# Side-chain replacements in a nanobody designed against 4-carboxymuconolactone decarboxylase

The starting design is a 119-residue nanobody modelled against helices and adjoining loops of 4-carboxymuconolactone decarboxylase from Pseudomonadota. Every structure and binding outcome here comes from computation rather than experiment.

Target sequence: MKDAMERGLAVFEQLRGAERARNMADSMTDGKFGASMAALSIDFVFGSVWAREGLDRRARSLVTLGILIALRQRDELKNHVRIALTNGLSMGEIEEVMIQASVYAGFPAAHTASNAAAEVLEALEIERGSAVNGR

Starting nanobody: QVQLVESGGGLVQAGGSLRLSCGASGTILDFDVMGWYRQASGKQRELVASILSNGRTNYADSVKGRFTISRDNAKNTVYLQMNSLKPEDTAVYYCKAADVDGGTISLYWGQGTQVTVSS

Predicted structure:
């Protein structure tokens, strides 16, 4: 099996892109503050958790969005709205996550999350109820 | 300092084709979306087509079936293949890119390239 570090960089690239993956790989070994956290992130978060086969990438995004809504992590939520689209979620499915979370995380947290998601979706030219490519 | 540079515009006969290109100058970024807008004389700027980094596309109804957007993520370049051109496609075409990172949303625009479709 590939080691978790190699697997983690590959997964990270698939989720965040080649330039960010290259920058992450460099930061892991540059000896600066944060290098150890970058290495742990690649090894554990991406290589040992996101890479697991027990849930597919769509399902992992759904879980992640729900947690970030509840923890009111607005900036990381924006990153994961973008990642969720990469993993195949629709705007409608992302909206359903906000609705579901309102019941268990509270309406104010879900509302804040909905506003953050709207900013990302608008920037990416994704409109409510519309399918990408007209489908 | 990100600069988007369009190319491939020009004069073409109705029914003809053009291929527009847009690339980032001086900097390489992982753009989350790239796309094309157009503005005809006296009209508002409108979305023509956009494409996400994962290949998902969106098209204006007026160009579906005639225009195809594609991107080369390694070069941060977006292309617009315009087929079956009509005089109403005459406009300045603008490239757009956007990036979402750490809660920051950055928007970039090109300077535009003229497309003129003669009857």

Numbering is sequential along each chain, with no antibody scheme, and residues belong to the nanobody unless marked as the target's.

In CDR1, Asp30 hydrogen-bonds to the backbone of target Glu19 and Arg20, while Asp32 pairs with target Arg82. Tyr37, Leu47, Ser50, Asn58 and Lys96 surround target Glu125. Val33 and Leu52 rest against target Leu124, and Val100 and Ile105 of CDR3 meet target Val120. This design is the parent sequence until a superior mutant succeeds it.

1. D32N/I105T is predicted to be severely damaging. Asparagine removes the charge that pairs with target Arg82, and threonine offers less hydrocarbon to target Glu119, Val120 and Ala123. No reliable binding pose emerges, and either loss could be responsible.

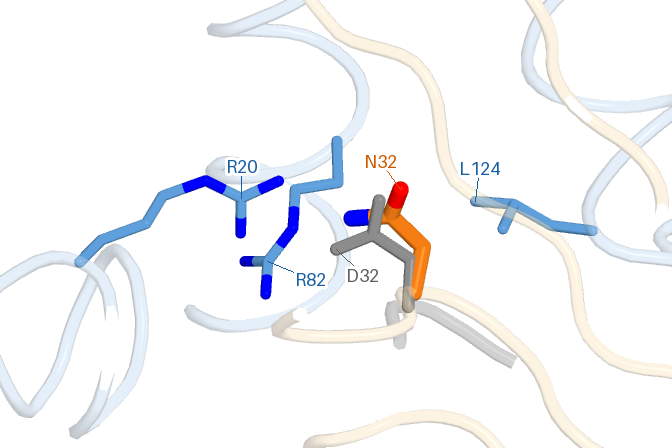
D32N is overlaid on the parent pose, with the old side chain gray, the new one orange, and target Arg20, Arg82 and Leu124 blue. Each close-up shows one of several predicted models, with close polar atoms joined by dashes; some don't hold up in repeat predictions, and the text doesn't count them.

2. S53G/K96N is far inferior by the score. Ser53 has no steady target contact, whereas Lys96 forms a salt bridge with target Glu125. Losing that charge is the likelier cause, although the mutant's placement is uncertain and glycine could also loosen CDR2.

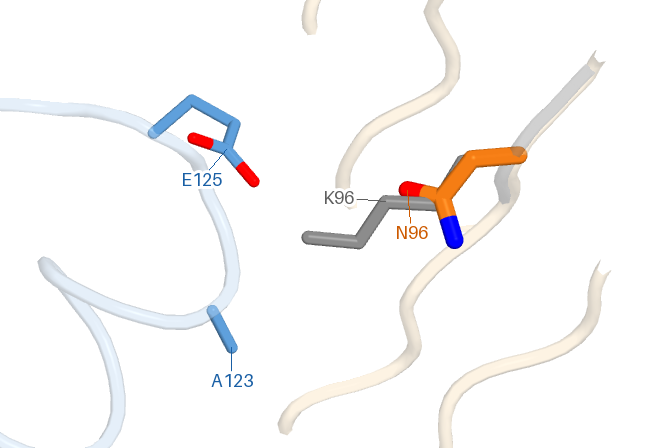
K96N is overlaid on the parent pose beside target Ala123 and Glu125.

3. With D32R/G103F, the modelled interface deteriorates sharply. Arginine would put like charges together at target Arg82. Gly103 hydrogen-bonds through its backbone to target Lys78, an approach that a bulky ring may obstruct. Without a dependable pose, both explanations remain inferences.

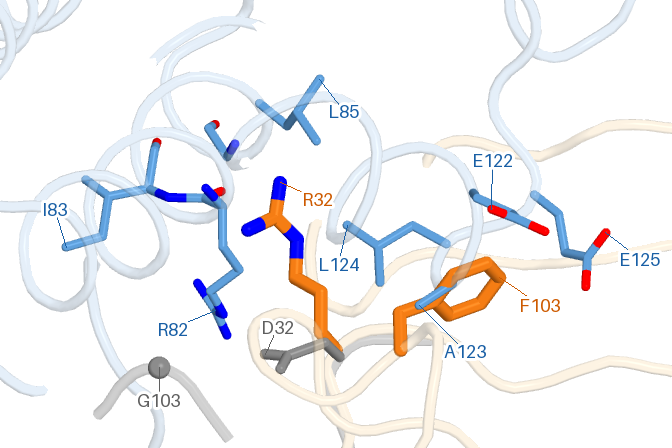
D32R/G103F is laid onto the parent pose, with target Arg82, Leu85 and Leu124.

4. D99R/V100T is predicted to be highly damaging. Arginine could repel target Arg20, the salt-bridge partner of Asp99, while threonine brings a hydroxyl to where Val100 meets target Lys78 and Val120. The new contacts cannot be assigned reliably.

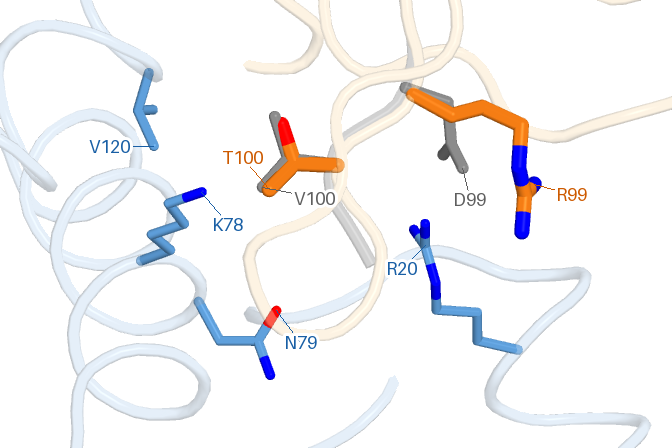
D99R/V100T is superimposed on the parent pose near target Arg20, Lys78 and Val120.

5. With L52F/D99A, the modelled interface improves, and this mutant becomes the parent sequence. Phe52 keeps the contact with target Leu124 and also reaches target Leu85. Ala99 gives up the salt bridge and only grazes target Arg20. Elsewhere, Ser50 gains a hydrogen bond to target Glu125, and Val100 meets target Leu124. Broader hydrophobic packing plausibly outweighs the lost charge pair, though neither replacement is tested alone.

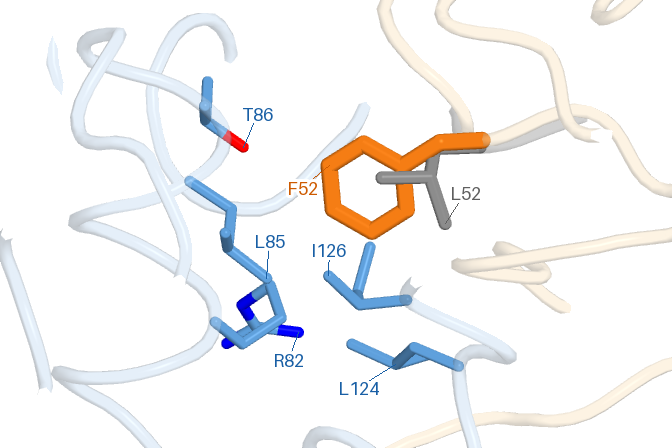
L52F is shown among target Arg82, Leu85, Leu124 and Ile126.

6. I28N/D30R is greatly inferior by the score. Ile28 lies against target Glu19, and Asp30 hydrogen-bonds to the backbone of target Ala18, Glu19 and Arg20. Aspartate suits the exposed amides at the start of a helix, whereas arginine does not, which may explain why no convincing pose is found.

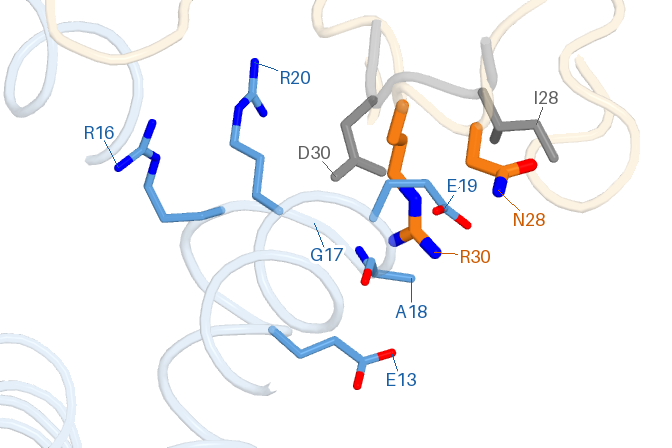
I28N/D30R is overlaid on the parent pose beside target Ala18, Glu19 and Arg20.

7. R56H/A98L is predicted to be strongly damaging. Histidine may be too short to keep the hydrogen bond from Arg56 to the backbone of target Leu89. Ala98 only brushes target Ala123, but leucine could crowd its surroundings. The mutant's position is too uncertain to tell.

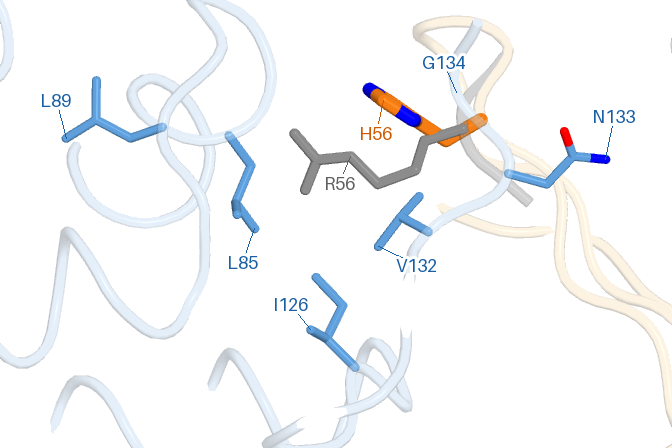
R56H appears with target Leu85, Leu89 and Ile126.

8. D30M/A99V makes the modelled interface deteriorate severely. Methionine cannot reproduce the hydrogen bonds from the Asp30 carboxylate to the target backbone, and valine adds branching where Ala99 scarcely reaches target Arg20. The first seems the greater disturbance, but no trustworthy pose confirms it.

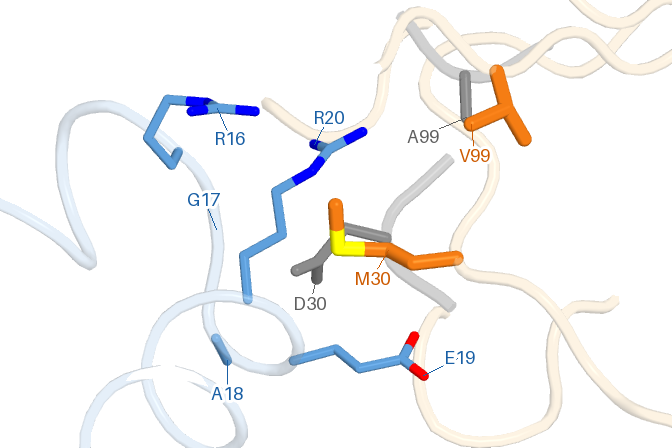
D30M/A99V is shown with target Arg16 through Arg20.

9. S50R/N58L is far inferior by the score. Ser50 hydrogen-bonds to target Glu125, and Asn58 to that residue's backbone. Arginine offers a complementary charge but probably lacks room, while the leucine side chain cannot hydrogen-bond. The mutant has no well-defined placement.

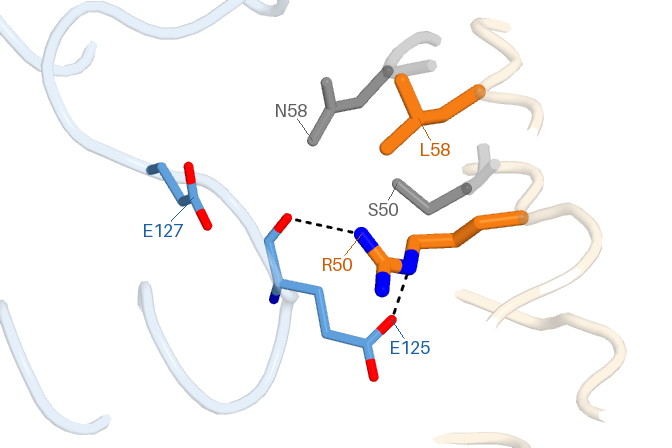
S50R/N58L appears beside target Glu125 and Glu127.

10. S50Y/F52W is inferior by the score. Trp52 retains target Leu85 and Leu124 and adds target Ile126, but Tyr50 only skims target Glu125, losing the hydrogen bond. Asn54, Arg56 and Asn58 also lose hydrogen bonds to the target backbone. The larger rings appear to displace CDR2, costing more than the added packing returns.

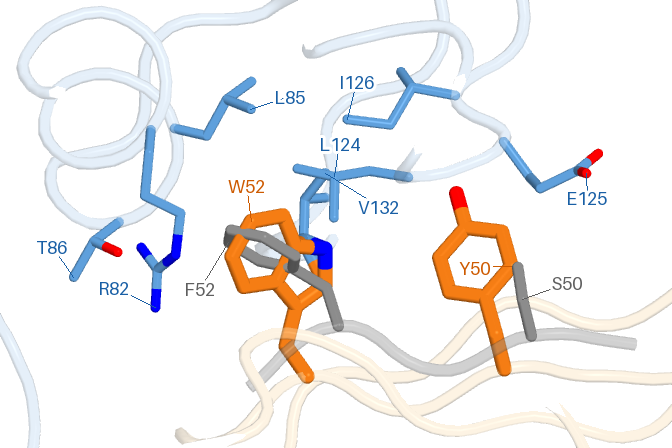
S50Y/F52W is shown among target Leu85, Leu124, Glu125 and Ile126.

11. F52Y/I105V is predicted to be very damaging. Tyrosine may bury a hydroxyl against target Leu85 and Leu124, while valine shortens the side chain lying along target Glu119, Val120 and Ala123. Both replacements are chemically conservative, yet together they leave no credible pose.

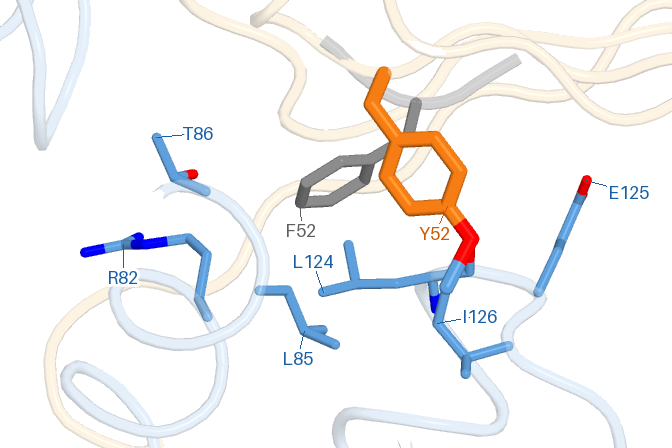
F52Y appears with target Arg82, Leu85 and Leu124.

12. G55A/G102D is predicted to be advantageous, and both replacements enter the parent sequence. Position 55 still has no steady target contact, and position 102 keeps its backbone hydrogen bond to target Asn79. Phe52 now meets target Arg82, Lys96 rests against target Glu125, and the Gly103 backbone bonds to target Asn79, while Val100 leaves target Val120. The replaced residues' own contacts do not explain the gain; a small loop adjustment might.

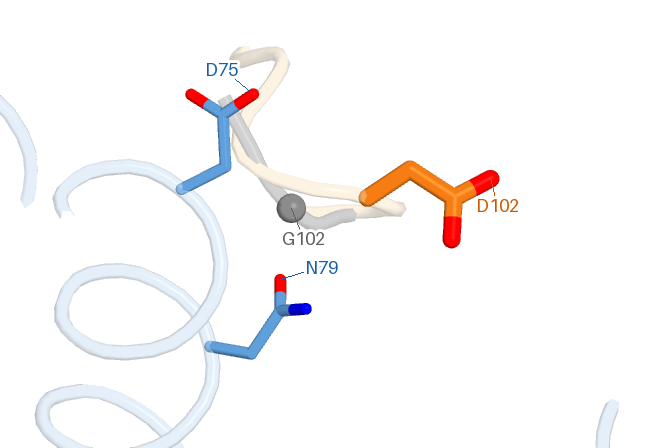
G102D is shown beside target Asp75 and Asn79.

13. With L29R/S50D, the modelled interface deteriorates greatly. Leu29 has only a glancing contact with target Glu19, but Ser50 sits against target Glu125, where a second carboxylate would be repelled. That repulsion is a plausible cause, although the mutant cannot be placed with confidence.

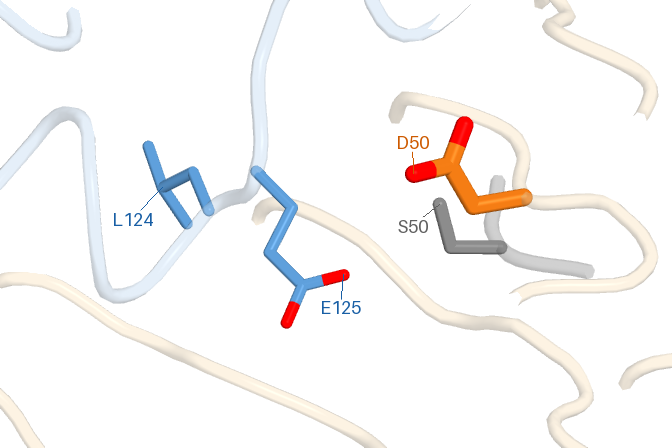
S50D appears with target Leu124 and Glu125.

14. D30E/D32Y is markedly inferior by the score. Glutamate keeps the charge of Asp30 but may overshoot the backbone of target Glu19 and Arg20. Tyrosine forfeits the salt bridges that Asp32 now makes with target Arg20 and Arg82. No reliable pose remains to distinguish these effects.

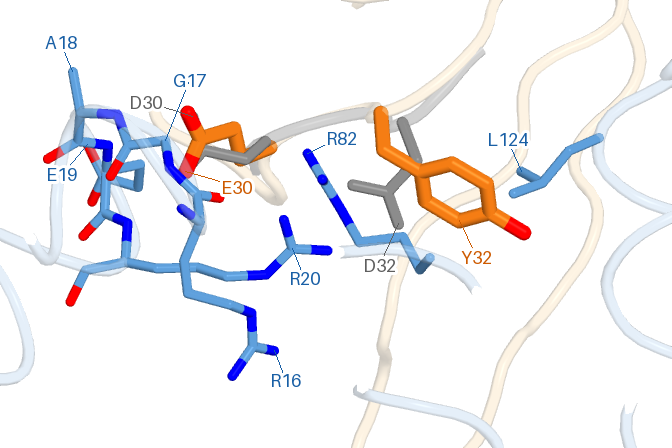
D30E/D32Y is laid onto the parent pose near target Glu19, Arg20 and Arg82.

15. V33G/D102G is superior by the score and is carried forward. Gly33 gives up most of the contact with target Leu124, and the restored Gly102 lies at the fringe of target Asp75 and Asn79. Val100 regains target Val120, but positions 102 and 103 lose their hydrogen bonds to target Asn79, and Tyr37 and Lys96 lose packing against target Glu125. These changes, mostly losses, do not readily explain the improvement.

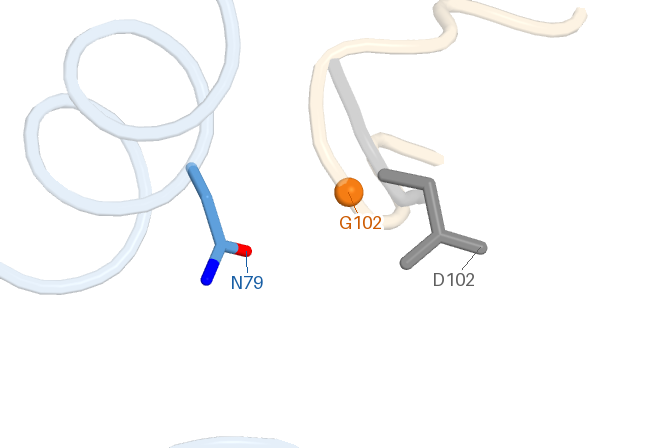
D102G is shown beside target Asn79.

The best design overall is mutant 15, which carries V33G/L52F/G55A/D99A relative to the start. It is far superior to the starting design by the score, and its interface is predicted with confidence.

Final nanobody: QVQLVESGGGLVQAGGSLRLSCGASGTILDFDGMGWYRQASGKQRELVASIFSNARTNYADSVKGRFTISRDNAKNTVYLQMNSLKPEDTAVYYCKAAAVDGGTISLYWGQGTQVTVSS

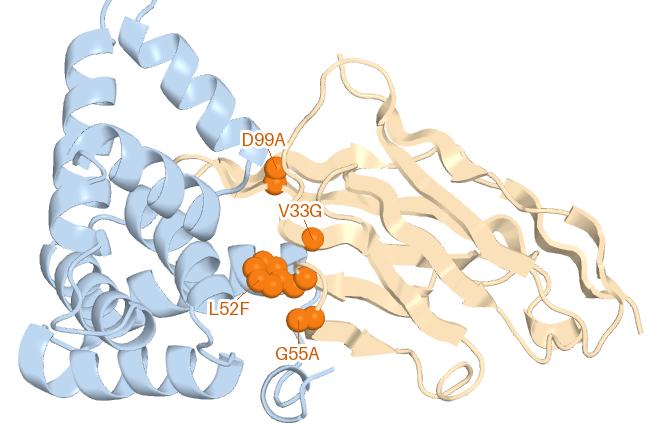
The final complex has the target in pale blue and the nanobody in pale orange, with orange spheres marking side chains that differ from the start.

For this target, the predictions favor short acidic side chains in CDR1: Asp30 against the backbone of target Ala18 to Arg20, and Asp32 paired with target Arg20 and Arg82. Around target Glu125 they favor a positive Lys96, hydrogen bonds from Tyr37 and Asn58, and a small, neutral Ser50. Phe52 suits the hydrophobic patch of target Leu85, Leu124 and Ile126, with the long Arg56 reaching the nearby backbone. Nonpolar Val100 and Ile105 cover target Val120, and the Gly103 backbone meets target Lys78. Positions 33 and 99 can be small, and position 102 accepts glycine or aspartate.

Because every mutant pairs two replacements, these individual preferences remain inferences. The predictions argue against replacing either CDR1 aspartate, neutralizing Lys96, adding bulk or charge at position 50, going larger than phenylalanine at 52, or reducing the hydrocarbon at 100 and 105.